Engineer: The target is a putative metal ion efflux outer membrane family protein from Desulfotignum, possibly a single domain of it.

Target sequence: MKNNQPVNPWYGVDSPWLQQTRQTLASLEHTLTARENATDRMVYNAWFKTDKNRRELDLYKNRILPLTKSALDVSTREYETGSIPFSQAIGSYTDWLKAKLAIAQKTKDLGISFAALETVVGTSL

Starting minibinder: MSDSIDLLDRLIKAIATLIEEFKDIAKIFSREKDDPDHPKKGKKAFKALIKKTDELLDEIEEALE

Predicted complex (target, then binder):
């Protein structure tokens, strides 16, 4: 700050003790700000992982599983009438099972990532 | 949470095992085409596997609720 005032009785405010005190406070403020930024990054990353797992679970549960079930129902009837070979009927069942497997895996991943998010939030607040 | 994770691990392993069983039966069935009962055995095996799978998955999924 530009200051054209002559030296006055508050000159003791700029003493070496006060200069050291100001430097210490600035260092502590910088350290506190760095910790807050690191905490925000950890919370966001944990939240993003959880949200990704939730979105993938929703995709499999609400879109992929019903599609594979419908295809399985059709293939089962076609196999029973002799319209498709056994290997094709098994393939449709396997695809449906793979969708259920993905749902179970994503449900597990969601639970783990949510617990990690709870831990990060609890240790950061 | 650990109880829910354990049940999910059991479900994952059960589904993975069923997928491998289906692949094995399809392979064995393809190699036994000379059997005169081949089409009847395929239908019986397929229906039995579907029933076993539905019963197992329903039991585990109910335990997760």
């Amino acid at each position: 700050m530009k200051n054209n005032q002559p030296v006055n009785p508050w000159y003791g405010v700029d003493s070496p003790w006060l200069q050291q005190t100001r430097q210490t406070l600035a260092s502590l403020e910088h350290t506190l700000t760095a910790r807050e930024n690191a905490t925000d990054r950890m919370v966001y990353n944990a939240w993003f992982k959880t949200d990704k797992n939730r979105r993938e679970l929703d995709l499999y549960k609400n879109r992929i599983l019903p599609l594979t079930k419908s295809a399985l129902d059709v293939s089962t009837r076609e196999y029973e009438t002799g319209s498709i070979p056994f290997s094709q009927a098994i393939g449709s069942y396997t695809d449906w099972l793979k969708a259920k497997l993905a749902i179970a895996q994503k449900t597990k991943d969601l639970g783990i990532s949510f617990a990690a998010l709870e831990t990060v939030v609890g240790t950061s607040l | 949470m650990s109880d829910s994770i354990d049940l999910l691990d059991r479900l994952i392993k059960a589904i993975a095992t069923l997928i491998e069983e289906f692949k094995d039966i399809a392979k064995i069935f393809s190699r036994e085409k000379d059997d005169p009962d081949h089409p009847k055995k395929g239908k019986k095996a397929f229906k039995a596997l579907i029933k076993k799978t539905d019963e197992l998955l329903d039991e585990i999924e109910e335990a997760l609720e």

Analyst: All the structures and binding changes here are computed, and none is measured.

Engineer: How do I5L, D9L and I15S together alter the way the binder recognises the target?

Analyst: Predicted recognition worsens. In the binder's first helix, Ile5 packs against target Lys108, Asp9 forms a salt bridge with that lysine, and Ile15 rests on target Leu97, Lys100 and Leu101. The mutant has no reliable pose. Leucine cannot replace the charge, and serine offers little hydrophobic surface, but no single mutation can be blamed. The starting design remains the current lead.

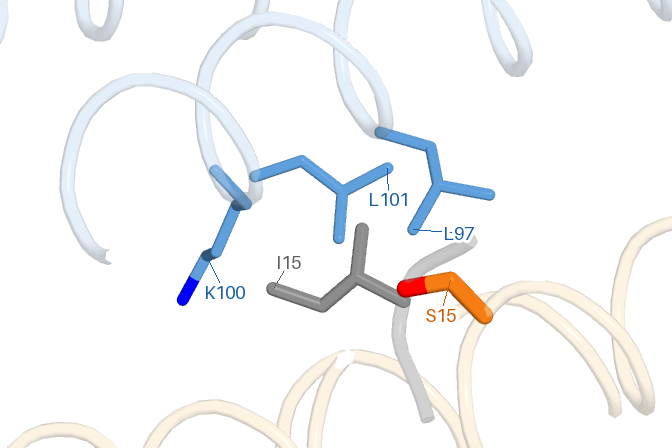
Binder mutation I15S beside target Leu97, Lys100 and Leu101, with the old side chain gray, the new one orange and target residues blue. Only one of the repeated predictions is pictured each time, with dashes for its possible hydrogen bonds; a bond that most other predictions lack is treated as absent in the text.

Engineer: Is the combination of L8M, F29L and E61R expected to enhance or reduce affinity?

Analyst: It is expected to reduce it. Binder Leu8 lies against target Thr107 and Lys108, Phe29 meets target Phe86, and Glu61, in the second helix, pairs with target Lys100. The mutant cannot be placed with confidence. Arginine facing lysine could turn attraction into repulsion, though either hydrophobic swap might also contribute.

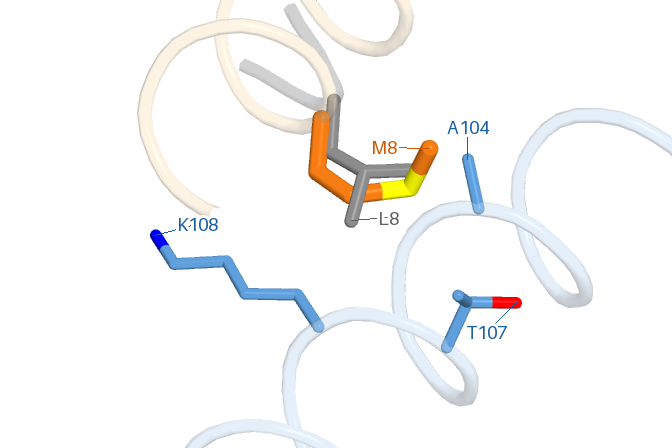
Binder mutation L8M with target Ala104, Thr107 and Lys108.

Engineer: Is the I12F version a better binder than the current lead?

Analyst: No, it is predicted to be poorer. Binder Ile12 nestles among target Leu101, Ala104 and Gln105, and with phenylalanine no dependable arrangement emerges. Both are hydrophobic, so I suspect shape: a broad, rigid ring may not fit where the helices lie close.

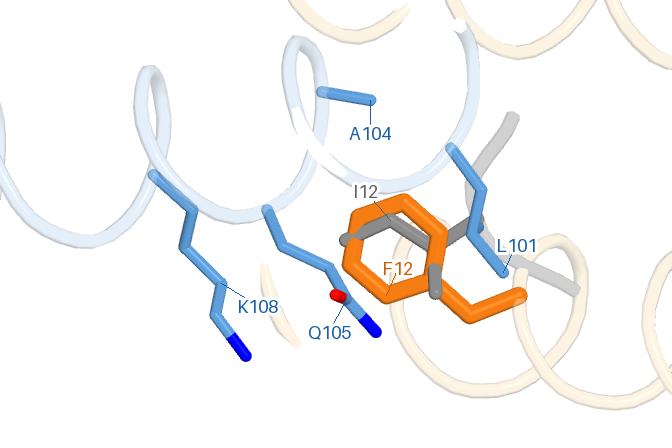
Binder mutation I12F with target Leu101, Ala104, Gln105 and Lys108.

Engineer: Does D54K sacrifice binding strength?

Analyst: No, predicted strength improves greatly. Asp54, in the binder's second helix, only grazes target Tyr93 and Trp96, and the lysine makes no lasting contact. Elsewhere, binder Gly42 gains a backbone hydrogen bond to target Tyr79, and binder Lys23 no longer sits near the like charge of target Lys98. The benefit may come from a subtle reseating of the binder, since the lysine's own contacts don't explain it. This mutant becomes the current lead.

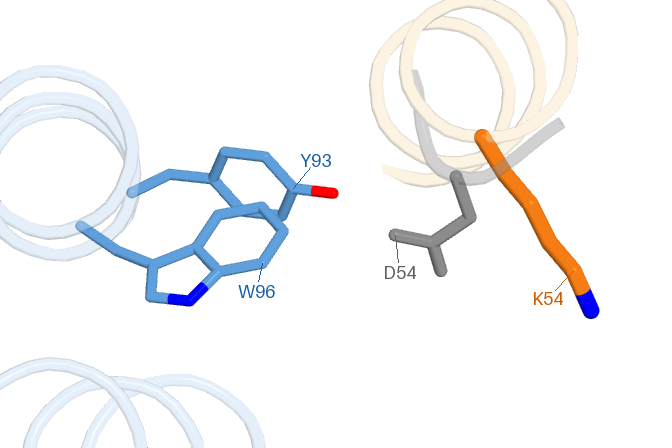
Binder mutation D54K with target Tyr93 and Trp96.

Engineer: Would you keep I5E or drop it?

Analyst: Drop it; predicted binding suffers badly. In the current lead, Ile5 merely brushes target Lys108 and Ile112, yet the glutamate mutant has no credible pose. One might expect an acid to suit the nearby lysine, and such light contacts leave the large loss unexplained.

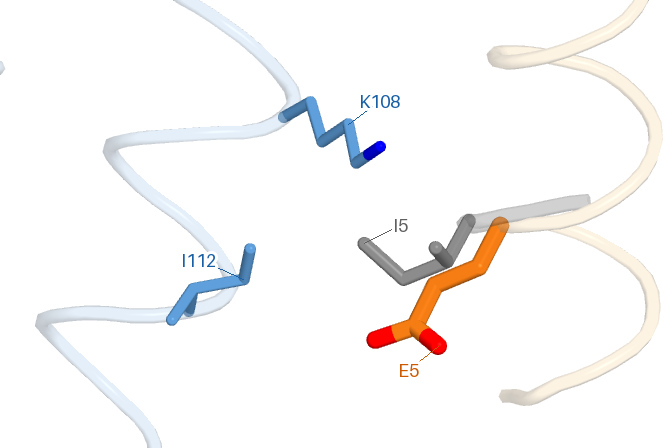
Binder mutation I5E with target Lys108 and Ile112.

Engineer: Do I5E, K23Q and L57Q together give the target a stronger partner?

Analyst: No, a much weaker one is predicted. Binder Ile5 is marginal, Lys23 has no persistent contact, and Leu57, in the second helix, leans on target Lys100. The mutant's placement is uncertain. I5E already does poorly alone, so this says little about either glutamine, except that they don't rescue it.

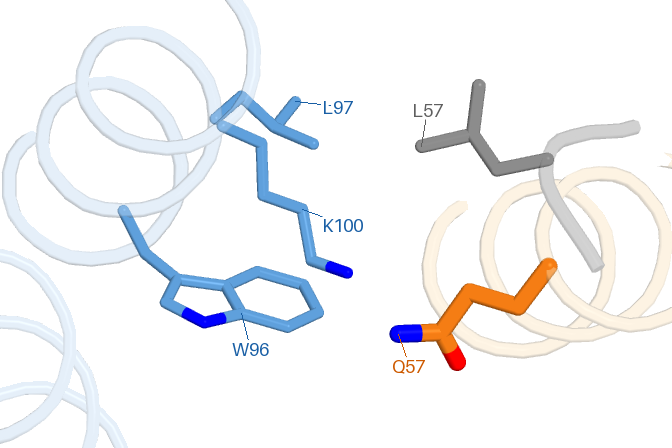
Binder mutation L57Q with target Trp96, Leu97 and Lys100.

Engineer: What does E61D do to recognition of the target?

Analyst: Recognition is predicted to worsen sharply. Binder Glu61 forms a salt bridge with target Lys100, while the aspartate mutant has no well-defined pose. The charge is the same, but the side chain is one carbon shorter, which suggests that reach matters. Aspartate is also less comfortable in a helix.

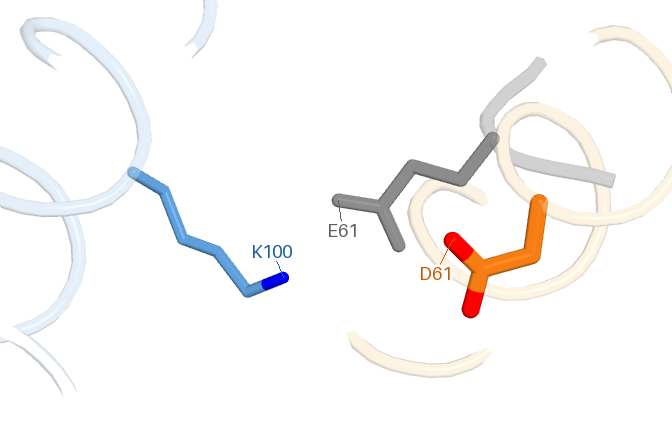
Binder mutation E61D laid onto the earlier design's pose, with target Lys100.

Engineer: Is L57Q on its own expected to raise or lower affinity?

Analyst: It is expected to lower it greatly. Binder Leu57 packs against target Lys100, whereas glutamine holds no steady contact. Binder Ile19 picks up target Leu101 and binder Thr53 picks up target Trp96, but the hydrogen bonds from binder Gly42 to target Tyr79 and from binder Lys43 to the target's Glu80 backbone disappear. So does the salt bridge from binder Glu61. The leucine may help seat the whole second helix.

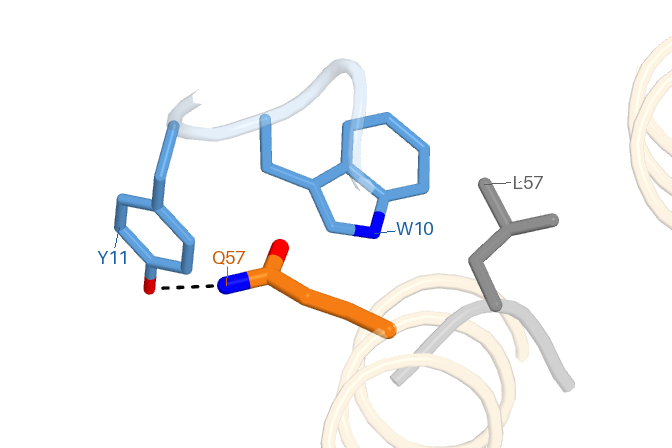
Binder mutation L57Q, with the old binder laid onto the new pose and target Trp10 and Tyr11 drawn.

Engineer: Does K43A make a better binder than the current lead?

Analyst: No, a far poorer one in the prediction. Lys43, early in the binder's second helix, packs against target Tyr79 and Glu80. It also makes a backbone hydrogen bond with Tyr79 and a hydrogen bond to the backbone of Glu80. With alanine, no convincing complex forms in the model, probably because a methyl group cannot supply the lysine's long packing surface or polar tip.

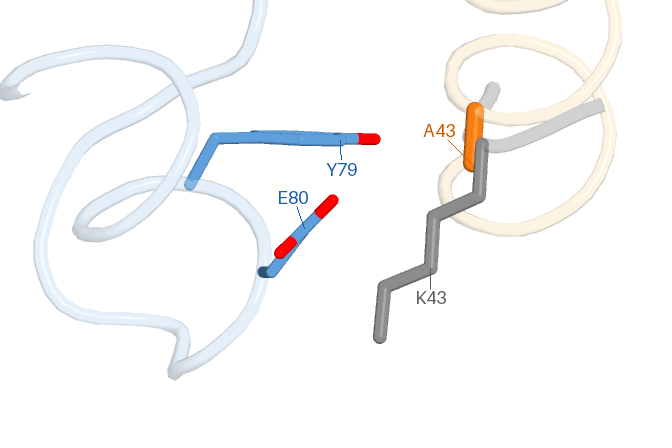
Binder mutation K43A with target Tyr79 and Glu80.

Engineer: Does I12R cost any binding strength?

Analyst: Yes, a great deal of predicted strength is lost. Binder Ile12's fit against target Leu101, Ala104 and Gln105 gives way to an unresolved pose. Arginine brings charge to a largely nonpolar spot and, like phenylalanine, is larger. Both results suggest a site that suits a compact hydrophobic residue.

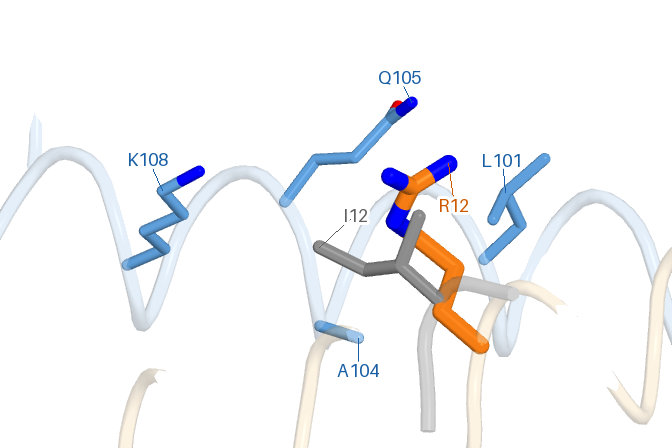
Binder mutation I12R laid onto the earlier design's pose, with target Leu101, Ala104, Gln105 and Lys108.

Engineer: Should K43R be kept or dropped?

Analyst: Dropped; modelled binding falls steeply. The binder's arginine preserves the packing and backbone hydrogen bond with target Tyr79, but loses both the packing on target Glu80 and the bond to its backbone. Positive charge alone seems insufficient. Taken with alanine, this points to lysine's particular length and smaller tip.

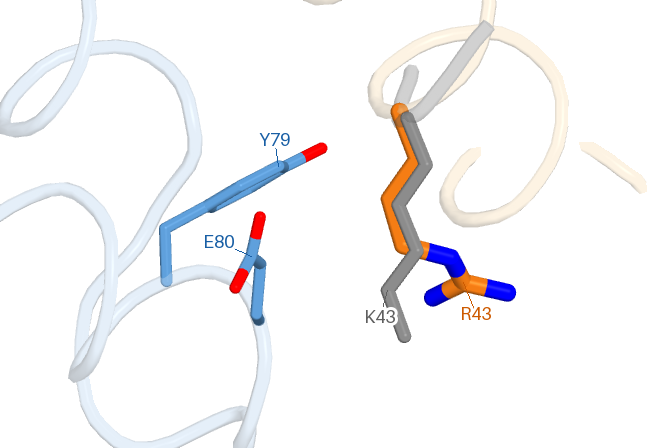
Binder mutation K43R with target Tyr79 and Glu80.

Engineer: Do F22I, F29M and I50V together offer the target a stronger partner?

Analyst: Yes, a stronger one is predicted. In the binder's first helix, Ile22 keeps Phe22's contacts with target Ile90 and Tyr93 but gives up Leu97, and Met29 takes over against target Phe86. In the second, Val50 still meets target Tyr93.

Binder Leu18 now covers target Leu97, while binder Ala45 and Leu49 reach target Phe86 and Tyr93, respectively. Binder Ala26 stops packing on target Ile90, and binder Thr53 on target Tyr93. Slimmer hydrophobic side chains may let their neighbours settle closer, though the credit belongs to the set. All three mutations join D54K in the current lead.

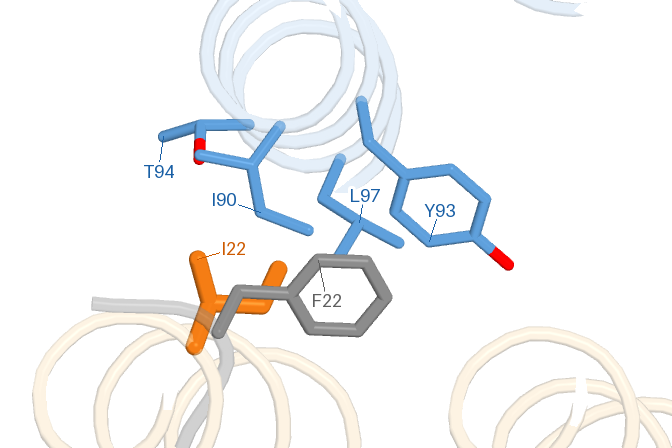
Binder mutation F22I with target Ile90, Tyr93, Thr94 and Leu97.

Engineer: How does I15W change the way the target is recognised?

Analyst: Predicted recognition becomes much worse. Binder Ile15 fits against target Leu97, Lys100 and Leu101, and the tryptophan mutant finds no trustworthy pose. Its double ring probably overfills the space. Serine here also belonged to a losing mutant, which is consistent with needing a medium hydrophobic residue, although serine came with other mutations.

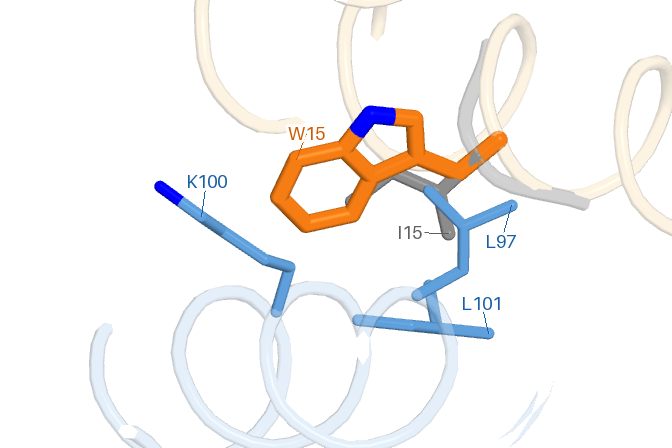
Binder mutation I15W with target Leu97, Lys100 and Leu101.

Engineer: On this new lead, is L57Q expected to be affinity-enhancing or affinity-reducing?

Analyst: It is expected to be strongly reducing. Binder Leu57 now only skims target Leu97 and Lys100, yet glutamine leaves the pose in doubt. Those faint contacts hardly account for the loss. With the same outcome in both backgrounds, the leucine may be supporting the binder's own helix packing.

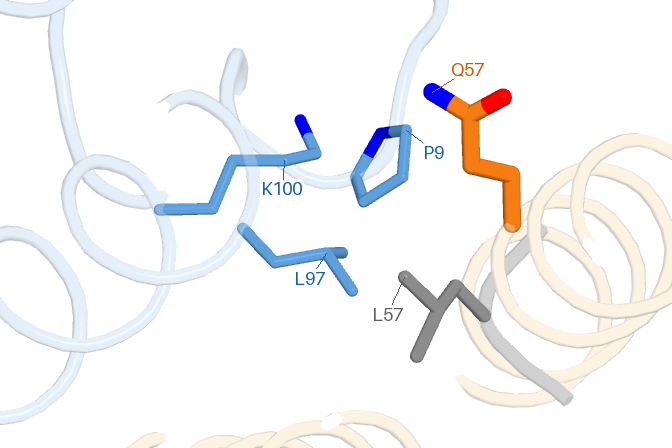
Binder mutation L57Q with target Pro9, Leu97 and Lys100.

Engineer: Is the I19K version a better binder than the current lead?

Analyst: No, it is computed to be far poorer. Binder Ile19 lies against target Leu97 and Lys98, and the mutant has no secure placement. Lysine likely weakens the hydrophobic packing while putting a positive charge beside another. Touching a target lysine need not call for a charged residue, since its carbon stem is a packing surface too.

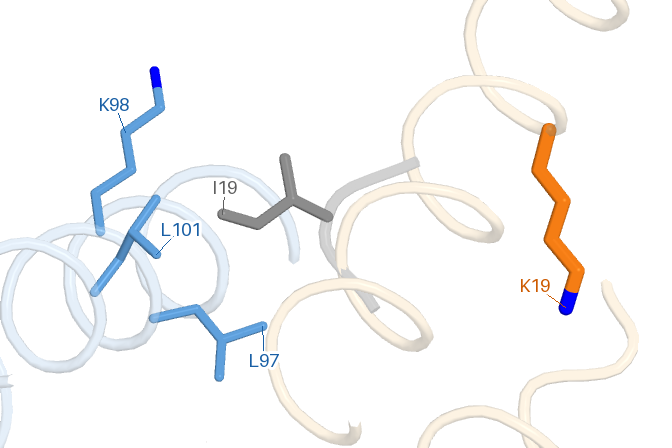
Binder mutation I19K laid onto the earlier design's pose, with target Leu97, Lys98 and Leu101.

Engineer: Is binding strength sacrificed with I25S?

Analyst: Yes, predicted strength drops heavily. Ile25, late in the binder's first helix, packs against target Phe86, and with serine the model cannot settle on a pose. A small polar side chain presumably leaves that aromatic ring poorly covered.

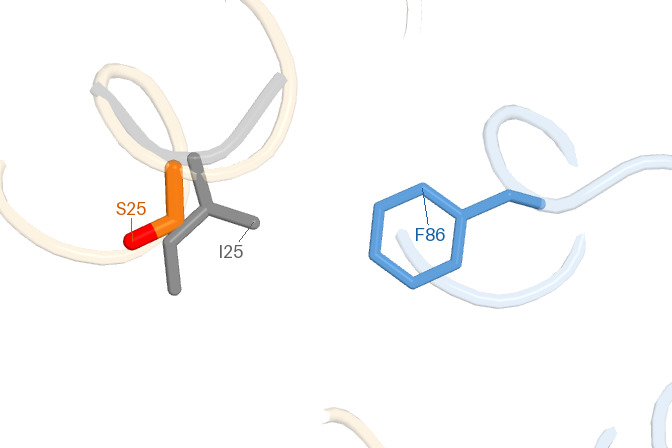
Binder mutation I25S with target Phe86.

Engineer: Which design comes out best overall?

Analyst: The one carrying F22I, F29M, I50V and D54K. It is predicted to bind far better than the start, with a confidently modelled interface.

Final sequence: MSDSIDLLDRLIKAIATLIEEIKDIAKIMSREKDDPDHPKKGKKAFKALVKKTKELLDEIEEALE

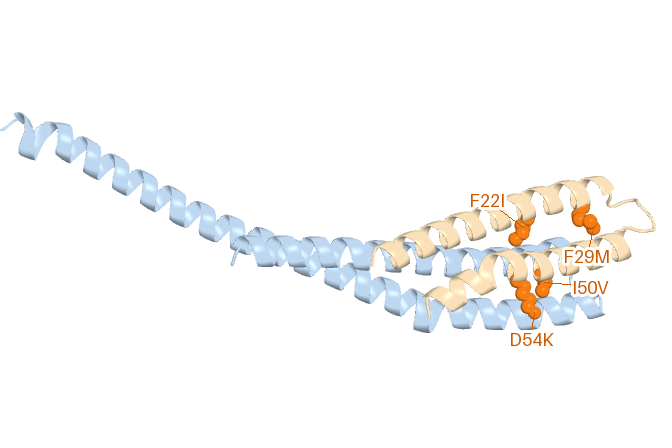
The whole final complex, with the target pale blue, the binder pale orange and side chains that differ from the start as orange spheres.

Engineer: What does this target want from a binder?

Analyst: The predictions favor a closely fitted hydrophobic face along the target's helices. Binder Leu8, Leu11, Ile12, Ile15, Leu18 and Ile19 cover the stretch from target Leu97 to Lys108. Binder Ile22, Ile25, Met29, Ala45, Phe46, Leu49 and Val50 cover the patch around target Phe86, Ile90 and Tyr93, although Phe46 is never varied.

They also favor polar partners with suitable reach: binder Lys43 at target Tyr79 and Glu80, and binder Glu61 at target Lys100. Binder Asp9 pairs with target Lys108, but is never changed alone. Keep binder Lys54, Ile5 and Leu57 too, despite their scant direct contact.

On the binder, the predictions argue against bulky rings at 12 and 15, positive charge at 12 and 19, glutamate at 5, and polar replacements at 25 and 57. Even swaps that preserve charge, arginine at 43 and aspartate at 61, are best avoided.